Engineer: The target is an HAD-IA family hydrolase from Spirochaetales: MAIKAVAFDLDGTFYPYSRIFSISLFLALCHPWFIFQFSRVRKEIRSICPIDNFRELQAELLAERLAITRESAKEAIERIIYDKFENLFRLMKPFPHLRVALEELKGEGCKLAVLSDFPVKRKLSYLGLDGLWDYTLSSEETNYLKPNREPFLKIVKTLKVDPGEILFVGDRYHYDVVGARQVGMKTAHFTRIAEVNGLADFTFNSYKDFFELVNNI

The starting minibinder is: GDDDDEELFLKLLGATNENDNSEEILELFFEIVKVFFKKKGLMTEEMKEELEKALKAFEKKKGRDEYDNFAELFEFVLEFQYKYYMKKKKQ

Here is the predicted structure of the unmutated complex.
Amino acid sequence: MAIKAVAFDLDGTFYPYSRIFSISLFLALCHPWFIFQFSRVRKEIRSICPIDNFRELQAELLAERLAITRESAKEAIERIIYDKFENLFRLMKPFPHLRVALEELKGEGCKLAVLSDFPVKRKLSYLGLDGLWDYTLSSEETNYLKPNREPFLKIVKTLKVDPGEILFVGDRYHYDVVGARQVGMKTAHFTRIAEVNGLADFTFNSYKDFFELVNNI
Amino acid sequence: GDDDDEELFLKLLGATNENDNSEEILELFFEIVKVFFKKKGLMTEEMKEELEKALKAFEKKKGRDEYDNFAELFEFVLEFQYKYYMKKKKQ
Repeated sequence: MAIKAVAFDLDGTFYPYSRIFSISLFLALCHPWFIFQFSRVRKEIRSICPIDNFRELQAELLAERLAITRESAKEAIERIIYDKFENLFRLMKPFPHLRVALEELKGEGCKLAVLSDFPVKRKLSYLGLDGLWDYTLSSEETNYLKPNREPFLKIVKTLKVDPGEILFVGDRYHYDVVGARQVGMKTAHFTRIAEVNGLADFTFNSYKDFFELVNNI
Repeated sequence: GDDDDEELFLKLLGATNENDNSEEILELFFEIVKVFFKKKGLMTEEMKEELEKALKAFEKKKGRDEYDNFAELFEFVLEFQYKYYMKKKKQ
């Protein structure tokens, strides 16, 4: 197999993206100003360079938008995003055949990784996918969100695999496919509707035959 | 309180948990918004008309990448809340 490692996005790739938007809608209705400004901060921060400490900058930007202290903003982000939002993932089930596909790849000696813009370990536990991963990374740990190069380069460095032998799988074309291609990774776009003139190495919408798709790259 | 709102959300989410029909999910989003504003006693005829118009506009987007369109729906809901709930409280 030409591919030696497979790295995955989590949200929308391991379970339906519509379910993430349902949770986000619920939070927006419960915490309207907070979620509105937090979404703006997350968008703004993608274009800021350099960043010394992601979580401190995120809190500072939100504090300015809400006219509260940085400490209060940091505490609110922890409670609403990193705890409340994360806890609602207990309601999610993974896509059919995902676990079988992951076990097949691992049995062939592929390294497996996750890269998400949010924390990953609690979500993987809720999905019953503990113990499969050679590396799990929240892009925040690199100080930069997708599609910035830094999270993808961290995957490459940690797995110690040539980028051209890493397949990155994600549902967001611009964050996942474009982001991974920037560092020379192969790409799979998980979607029911193919990108017109898309640059992914393949597009798929079910994990049932995923091992064979990877093996044929 | 927050617990009552979470329980309502869980019931609505559970009703669609086994169904990936994007049209049904879109209708669920608008139903959650309507229930939220009715529960707060804020629903007006202007708001009902705006929600109906928005639902029809988003239904016309079926056949596109419906999951990519949810970001627009999320933005609509945030702006709707600002217009009818948050802006008035800031006066």

Analyst: All structures and binding outcomes here are computed predictions, not measurements.

Engineer: Does mutating binder Val77 to Trp improve complementarity with the target?

Analyst: No, predicted binding worsens. Val77, in helix 4, rests against target Leu25, and with Trp the binder cannot be placed reliably. The indole is probably too bulky.

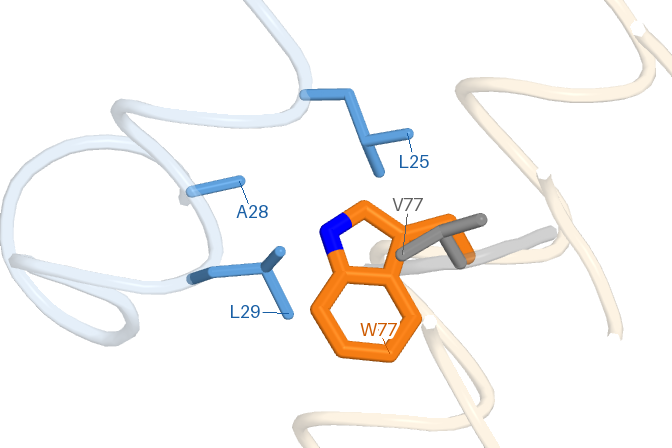
Val77 to Trp near target Leu25, Ala28 and Leu29, with the old side chain gray, the new orange and target residues blue. The close-ups each come from a single predicted structure, whose polar contacts are dashed; only those that persist from model to model count as bonds in the text.

Engineer: Is Asn17 to Gln harmful or helpful?

Analyst: Helpful, as predicted binding improves, so this variant becomes the reference. In helix 1, Asn17 hydrogen-bonds to target Arg19, whereas Gln only grazes Arg19, Leu91 and Lys93. These contacts don't explain the gain.

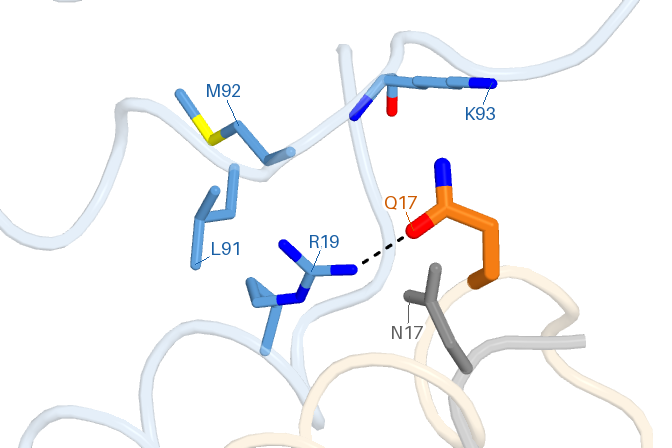
Asn17 to Gln near target Arg19, Leu91 and Lys93.

Engineer: How would you categorise Asp65 to Asn, Glu75 to Gln and Leu78 to Lys together?

Analyst: Strongly affinity-reducing in the prediction. Gln75 loses the salt bridge to target Arg40, Lys78 brings charge against target Phe36, and the binder shifts. Either helix 4 mutation could be costly.

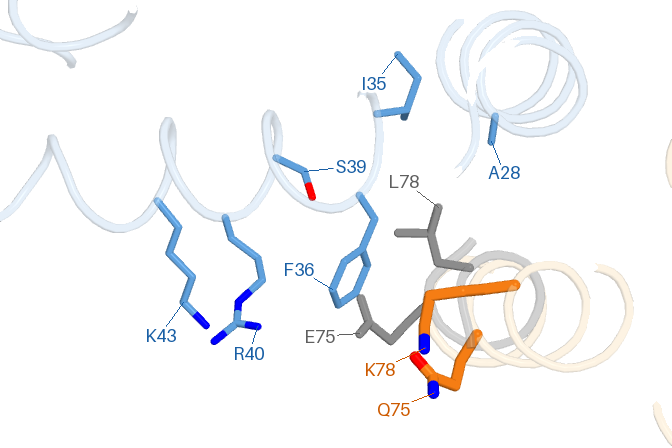
Leu78 to Lys and Glu75 to Gln near target Phe36 and Arg40.

Engineer: What is the net effect of Phe9 to Val?

Analyst: A net loss in predicted binding. Val still touches target Ile23 and Phe26 from helix 1, but probably covers this hydrophobic patch less fully than a ring.

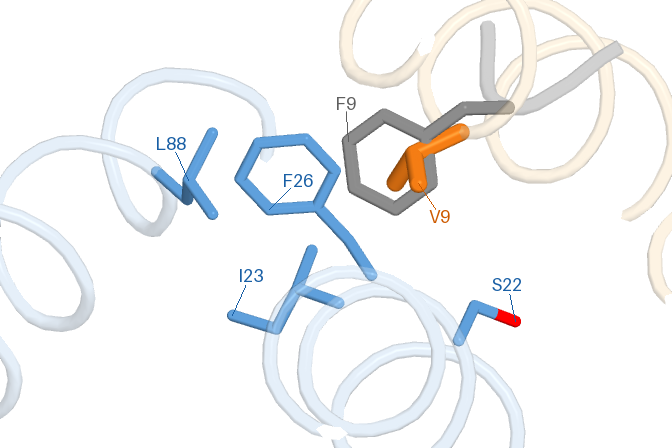
Phe9 to Val near target Ile23 and Phe26.

Engineer: True or false: Thr16 to Ile, Gln17 to Asn and Asn19 to Thr would boost affinity.

Analyst: False; predicted affinity stays about level, and the reference stands. Ile16 trades contacts with target Ser18 and Arg19 for Ser22. Binder Asn17 and Thr19 gain hydrogen bonds to Arg19, perhaps compensating.

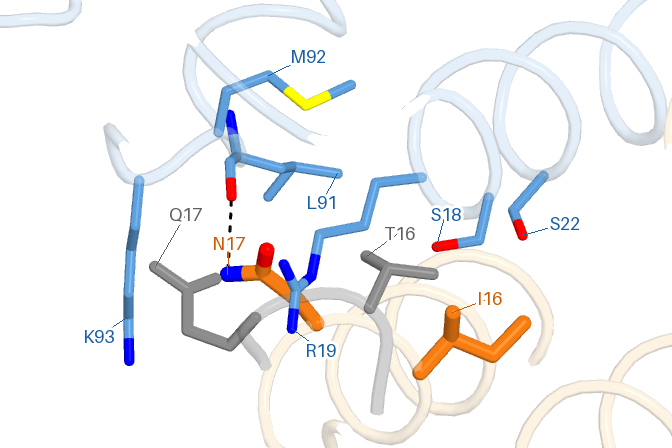
Gln17 to Asn and Thr16 to Ile near target Arg19, Ser22 and Leu91.

Engineer: Do Tyr67 to Glu, Leu78 to Met and Met86 to Leu improve complementarity?

Analyst: No, modelled binding worsens greatly. Along helix 4, Glu67 forms a salt bridge with target Arg172 but abandons Tyr17 and Phe21. Met78 reaches target Trp33, Leu86 loses it, and the binder moves. Lost aromatic packing may contribute.

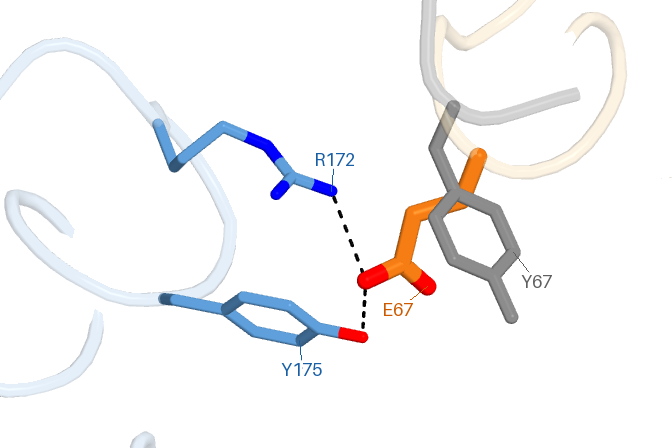
Tyr67 to Glu near target Arg172 and Tyr175, with the old binder laid onto the new pose.

Engineer: Are Phe9 to Trp, Leu13 to Pro and Glu66 to Gln harmful or helpful?

Analyst: Harmful, by prediction. Trp9 leaves target Phe26, Pro13 stops packing against target Arg19 and Leu91, and Gln66 loses the salt bridge to target Arg192. The pose changes, possibly because proline distorts helix 1.

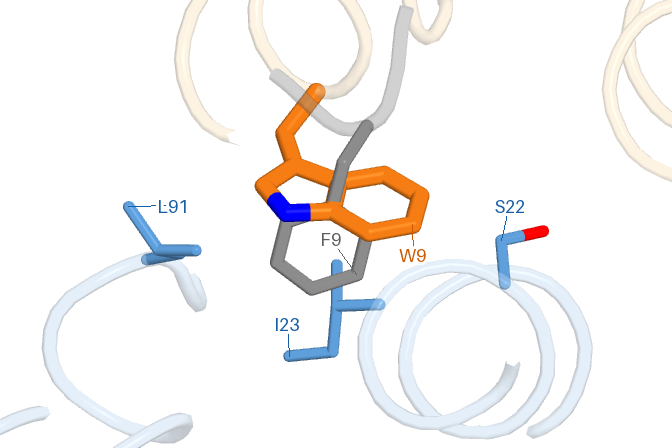
Phe9 to Trp near target Ile23 and Leu91, with the old binder laid onto the new pose.

Engineer: How would you categorise Tyr67 to Arg?

Analyst: Affinity-reducing, as modelled. Arg gains a salt bridge to target Asp171 but loses Phe21 and sits beside the target's positive Arg172. Those costs may outweigh the new pairing.

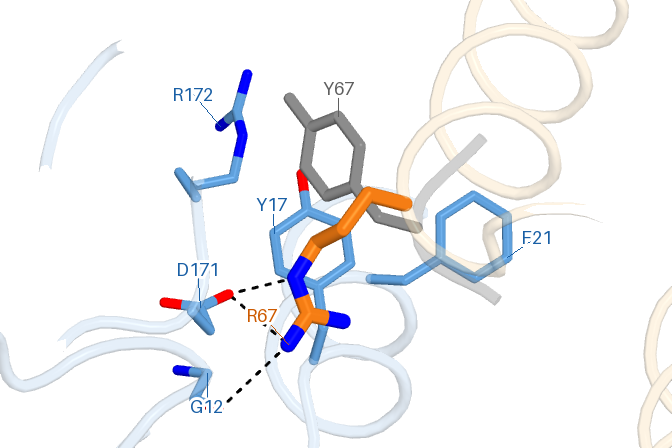
Tyr67 to Arg near target Phe21, Asp171 and Arg172.

Engineer: What is the net effect of Leu12 to Tyr?

Analyst: A predicted loss in binding. Tyr keeps this helix 1 contact with target Ser22 and adds a hydrogen bond, while binder Thr16 stops packing against target Arg19. The contacts give no clear cause.

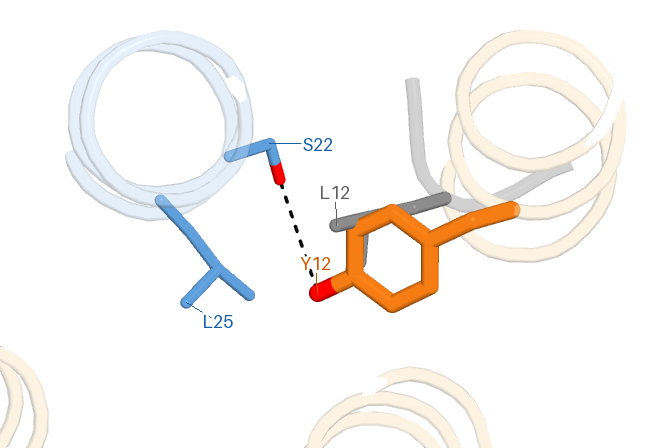
Leu12 to Tyr near target Ser22 and Leu25.

Engineer: True or false: Phe29 to Gly, Tyr67 to Phe and Leu78 to Met would boost affinity.

Analyst: False; expected affinity falls sharply, and no reliable binding arrangement emerges. Glycine removes the ring covering target Phe21, Ser22 and Leu25 and may loosen helix 2. It is the likeliest culprit, though not isolated.

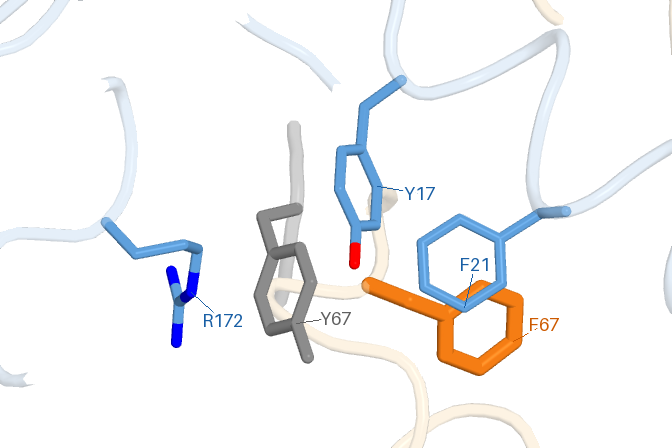
Tyr67 to Phe near target Tyr17, Phe21 and Arg172, with the variant laid onto the earlier pose.

Engineer: Do Tyr67 to Arg, Phe70 to Tyr and Gln81 to Met improve complementarity?

Analyst: Yes, predicted binding improves, making this the reference. Arg67 pairs with target Asp171 and hydrogen-bonds to Asp11's backbone. Tyr70 adds target Tyr17 to its contacts, and Met81 exchanges a hydrogen bond to target Ala28's backbone for packing against Pro32. Arg67 alone hurts, so its companions apparently offset or alter its effect.

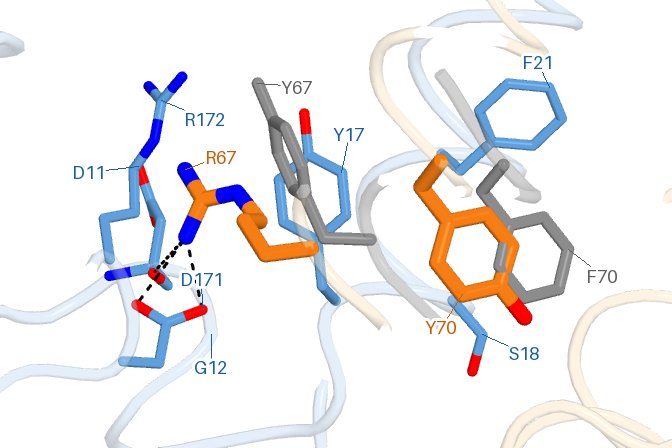
Tyr67 to Arg and Phe70 to Tyr near target Asp11, Tyr17 and Asp171.

Engineer: Are Leu12 to Ala, Asn19 to Asp and Phe29 to His harmful or helpful?

Analyst: Very harmful to predicted binding. Ala12 scarcely reaches target Ser22, and loop position 19 still makes no lasting contact. His29 keeps Phe's partners and hydrogen-bonds to Ser22, but its polarity may suit target Phe21 and Leu25 poorly.

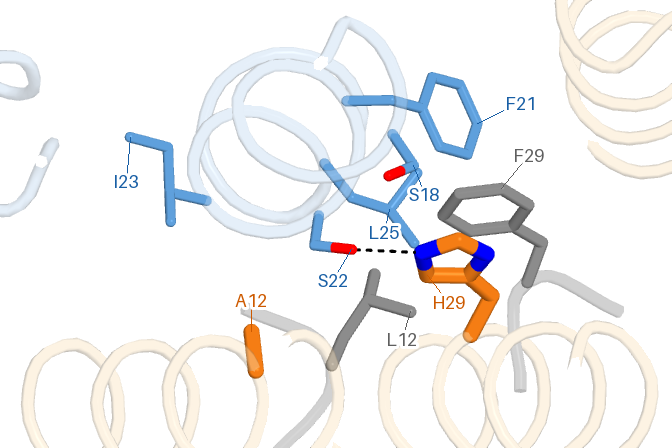
Phe29 to His and Leu12 to Ala near target Phe21, Ser22 and Leu25.

Engineer: How would you categorise Phe9 to Glu, Asp20 to Gly and Glu75 to Arg?

Analyst: Strongly affinity-reducing, as computed. Glu9 loses target Ser22 and Ile23, Gly20 loses a salt bridge to target Arg192, and Arg75 loses those to target Arg40 and Lys43. Poorer packing and charge matching probably both contribute.

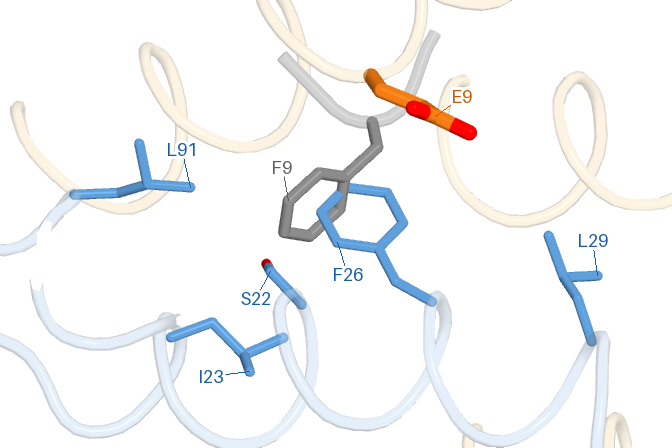
Phe9 to Glu near target Ser22, Ile23 and Phe26.

Engineer: What is the net effect of Leu13 to Phe, Thr16 to Ile and Ile32 to Phe?

Analyst: A net gain in predicted binding, and a new reference. Phe13 adds target Ile23 and Met92, while Phe32, in helix 2, extends from target Leu25 to Phe26 and Leu29. Ile16 retains only target Arg19. The larger rings plausibly cover more hydrophobic surface.

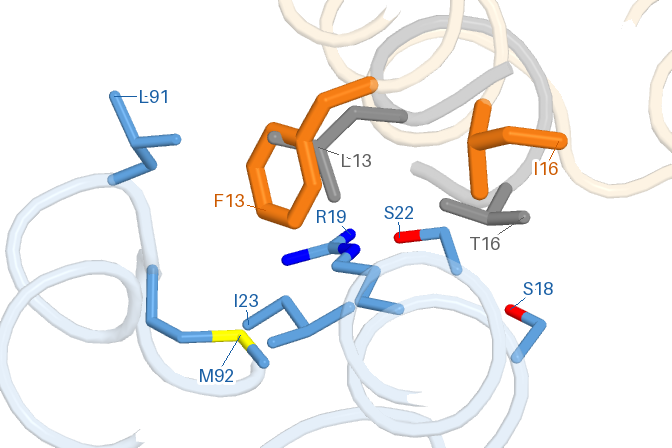
Leu13 to Phe and Thr16 to Ile near target Arg19, Ile23 and Met92.

Engineer: True or false: Asp68 to Glu, Phe74 to Met and Tyr82 to Phe would boost affinity.

Analyst: True, expected affinity rises, and this becomes the reference. Glu68 has no stable target partner, and Met74 keeps target Phe21, Ser24 and Ala28 but loses Ile35. Phe82 spreads from target Trp33 onto Pro32 and Phe36, which may explain the gain.

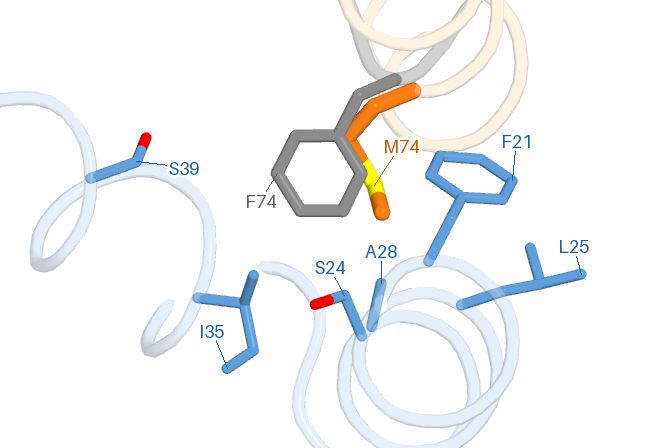
Phe74 to Met near target Phe21, Ser24, Ala28 and Ile35.

Engineer: Do Leu10 to Glu, Ile25 to Thr and Lys61 to Asn improve complementarity?

Analyst: No, predicted binding is about unchanged, so the reference stays. Glu10 gains a salt bridge to target Arg90 and packing against Leu91, while the other two remain peripheral. Competition from water may limit that bridge's value.

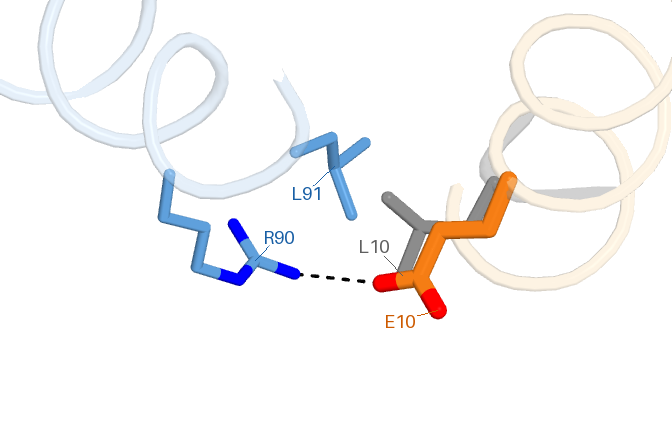
Leu10 to Glu near target Arg90 and Leu91.

Engineer: Are Leu12 to Phe, Phe76 to Tyr and Met81 to Gln harmful or helpful?

Analyst: Neither; the prediction is roughly neutral, and they are not kept. Binder positions 12 and 76 make no lasting contact before or after. Gln81 retains target Leu29 and Pro32 and regains the Ala28 hydrogen bond, suggesting either side chain serves.

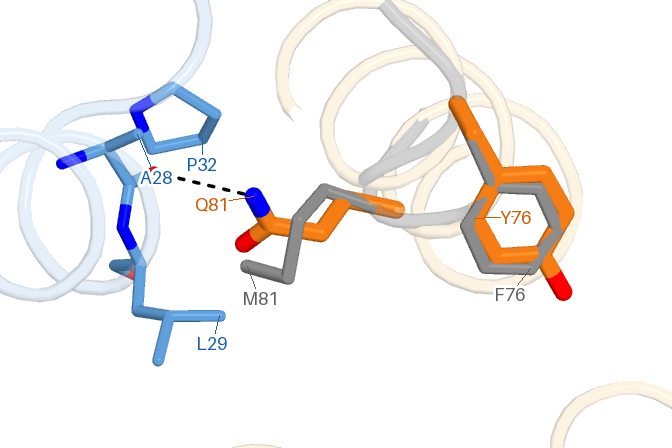
Met81 to Gln and Phe76 to Tyr, with target Ala28, Leu29 and Pro32.

Engineer: How would you categorise Glu6 to Lys, Glu66 to Lys and Tyr70 to Trp?

Analyst: Strongly affinity-reducing in the prediction. Lys6 loses the salt bridge to target Arg90, and Lys66 puts positive charge near target Arg192. Trp70 keeps Tyr's partners, so the charge reversals seem the likelier cause.

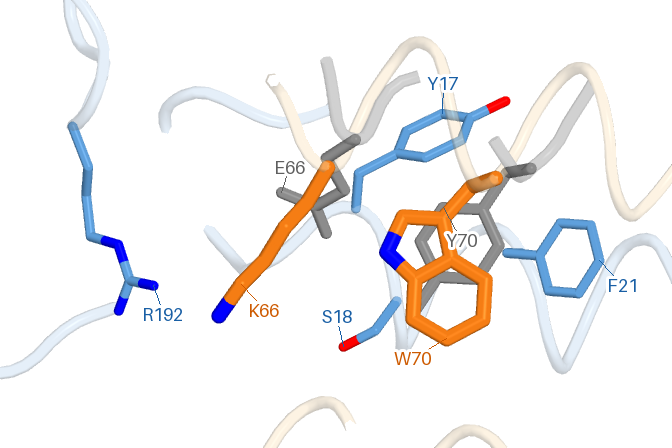
Tyr70 to Trp and Glu66 to Lys near target Tyr17, Phe21 and Arg192.

Engineer: Which design is best overall?

Analyst: The current reference, predicted to bind far better than the start. It carries Phe13, Ile16, Gln17, Phe32, Arg67, Glu68, Tyr70, Met74, Met81 and Phe82: GDDDDEELFLKLFGAIQENDNSEEILELFFEFVKVFFKKKGLMTEEMKEELEKALKAFEKKKGRDERENYAELMEFVLEFMFKYYMKKKKQ

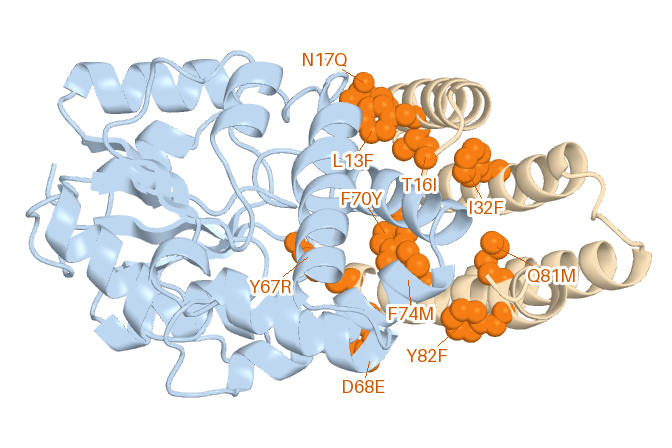
The final complex, with the target pale blue, the binder pale orange and side chains that differ from the start as orange spheres.

Engineer: What does this target want from a binder?

Analyst: The predictions favor broad hydrophobic coverage of the target from Tyr17 to Phe36, though most mutations come in groups, leaving individual credit uncertain. Binder Phe9 and Phe13 cover target Ile23 and its neighbors, while binder Phe29 and Phe32 share target Leu25. Along helix 4, the favored set is Tyr70, Met74, a compact Val77, a nonpolar Leu78, Met or Gln at 81, and Phe82.

Around that core, they favor Gln at binder position 17, near target Arg19 and Lys93, and retaining acids at 6, 20, 66 and 75, which can pair with target arginines. Binder Arg67 features in an improvement only alongside Tyr70 and Met81.

They disfavor Val at binder position 9, Tyr at 12 and Trp at 77. Grouped mutations also argue against charge at 9 or 78, Gly or His at 29, proline in helix 1, and positive residues in place of those acids. An extra hydrogen bond or salt bridge alone is no assurance of better predicted binding.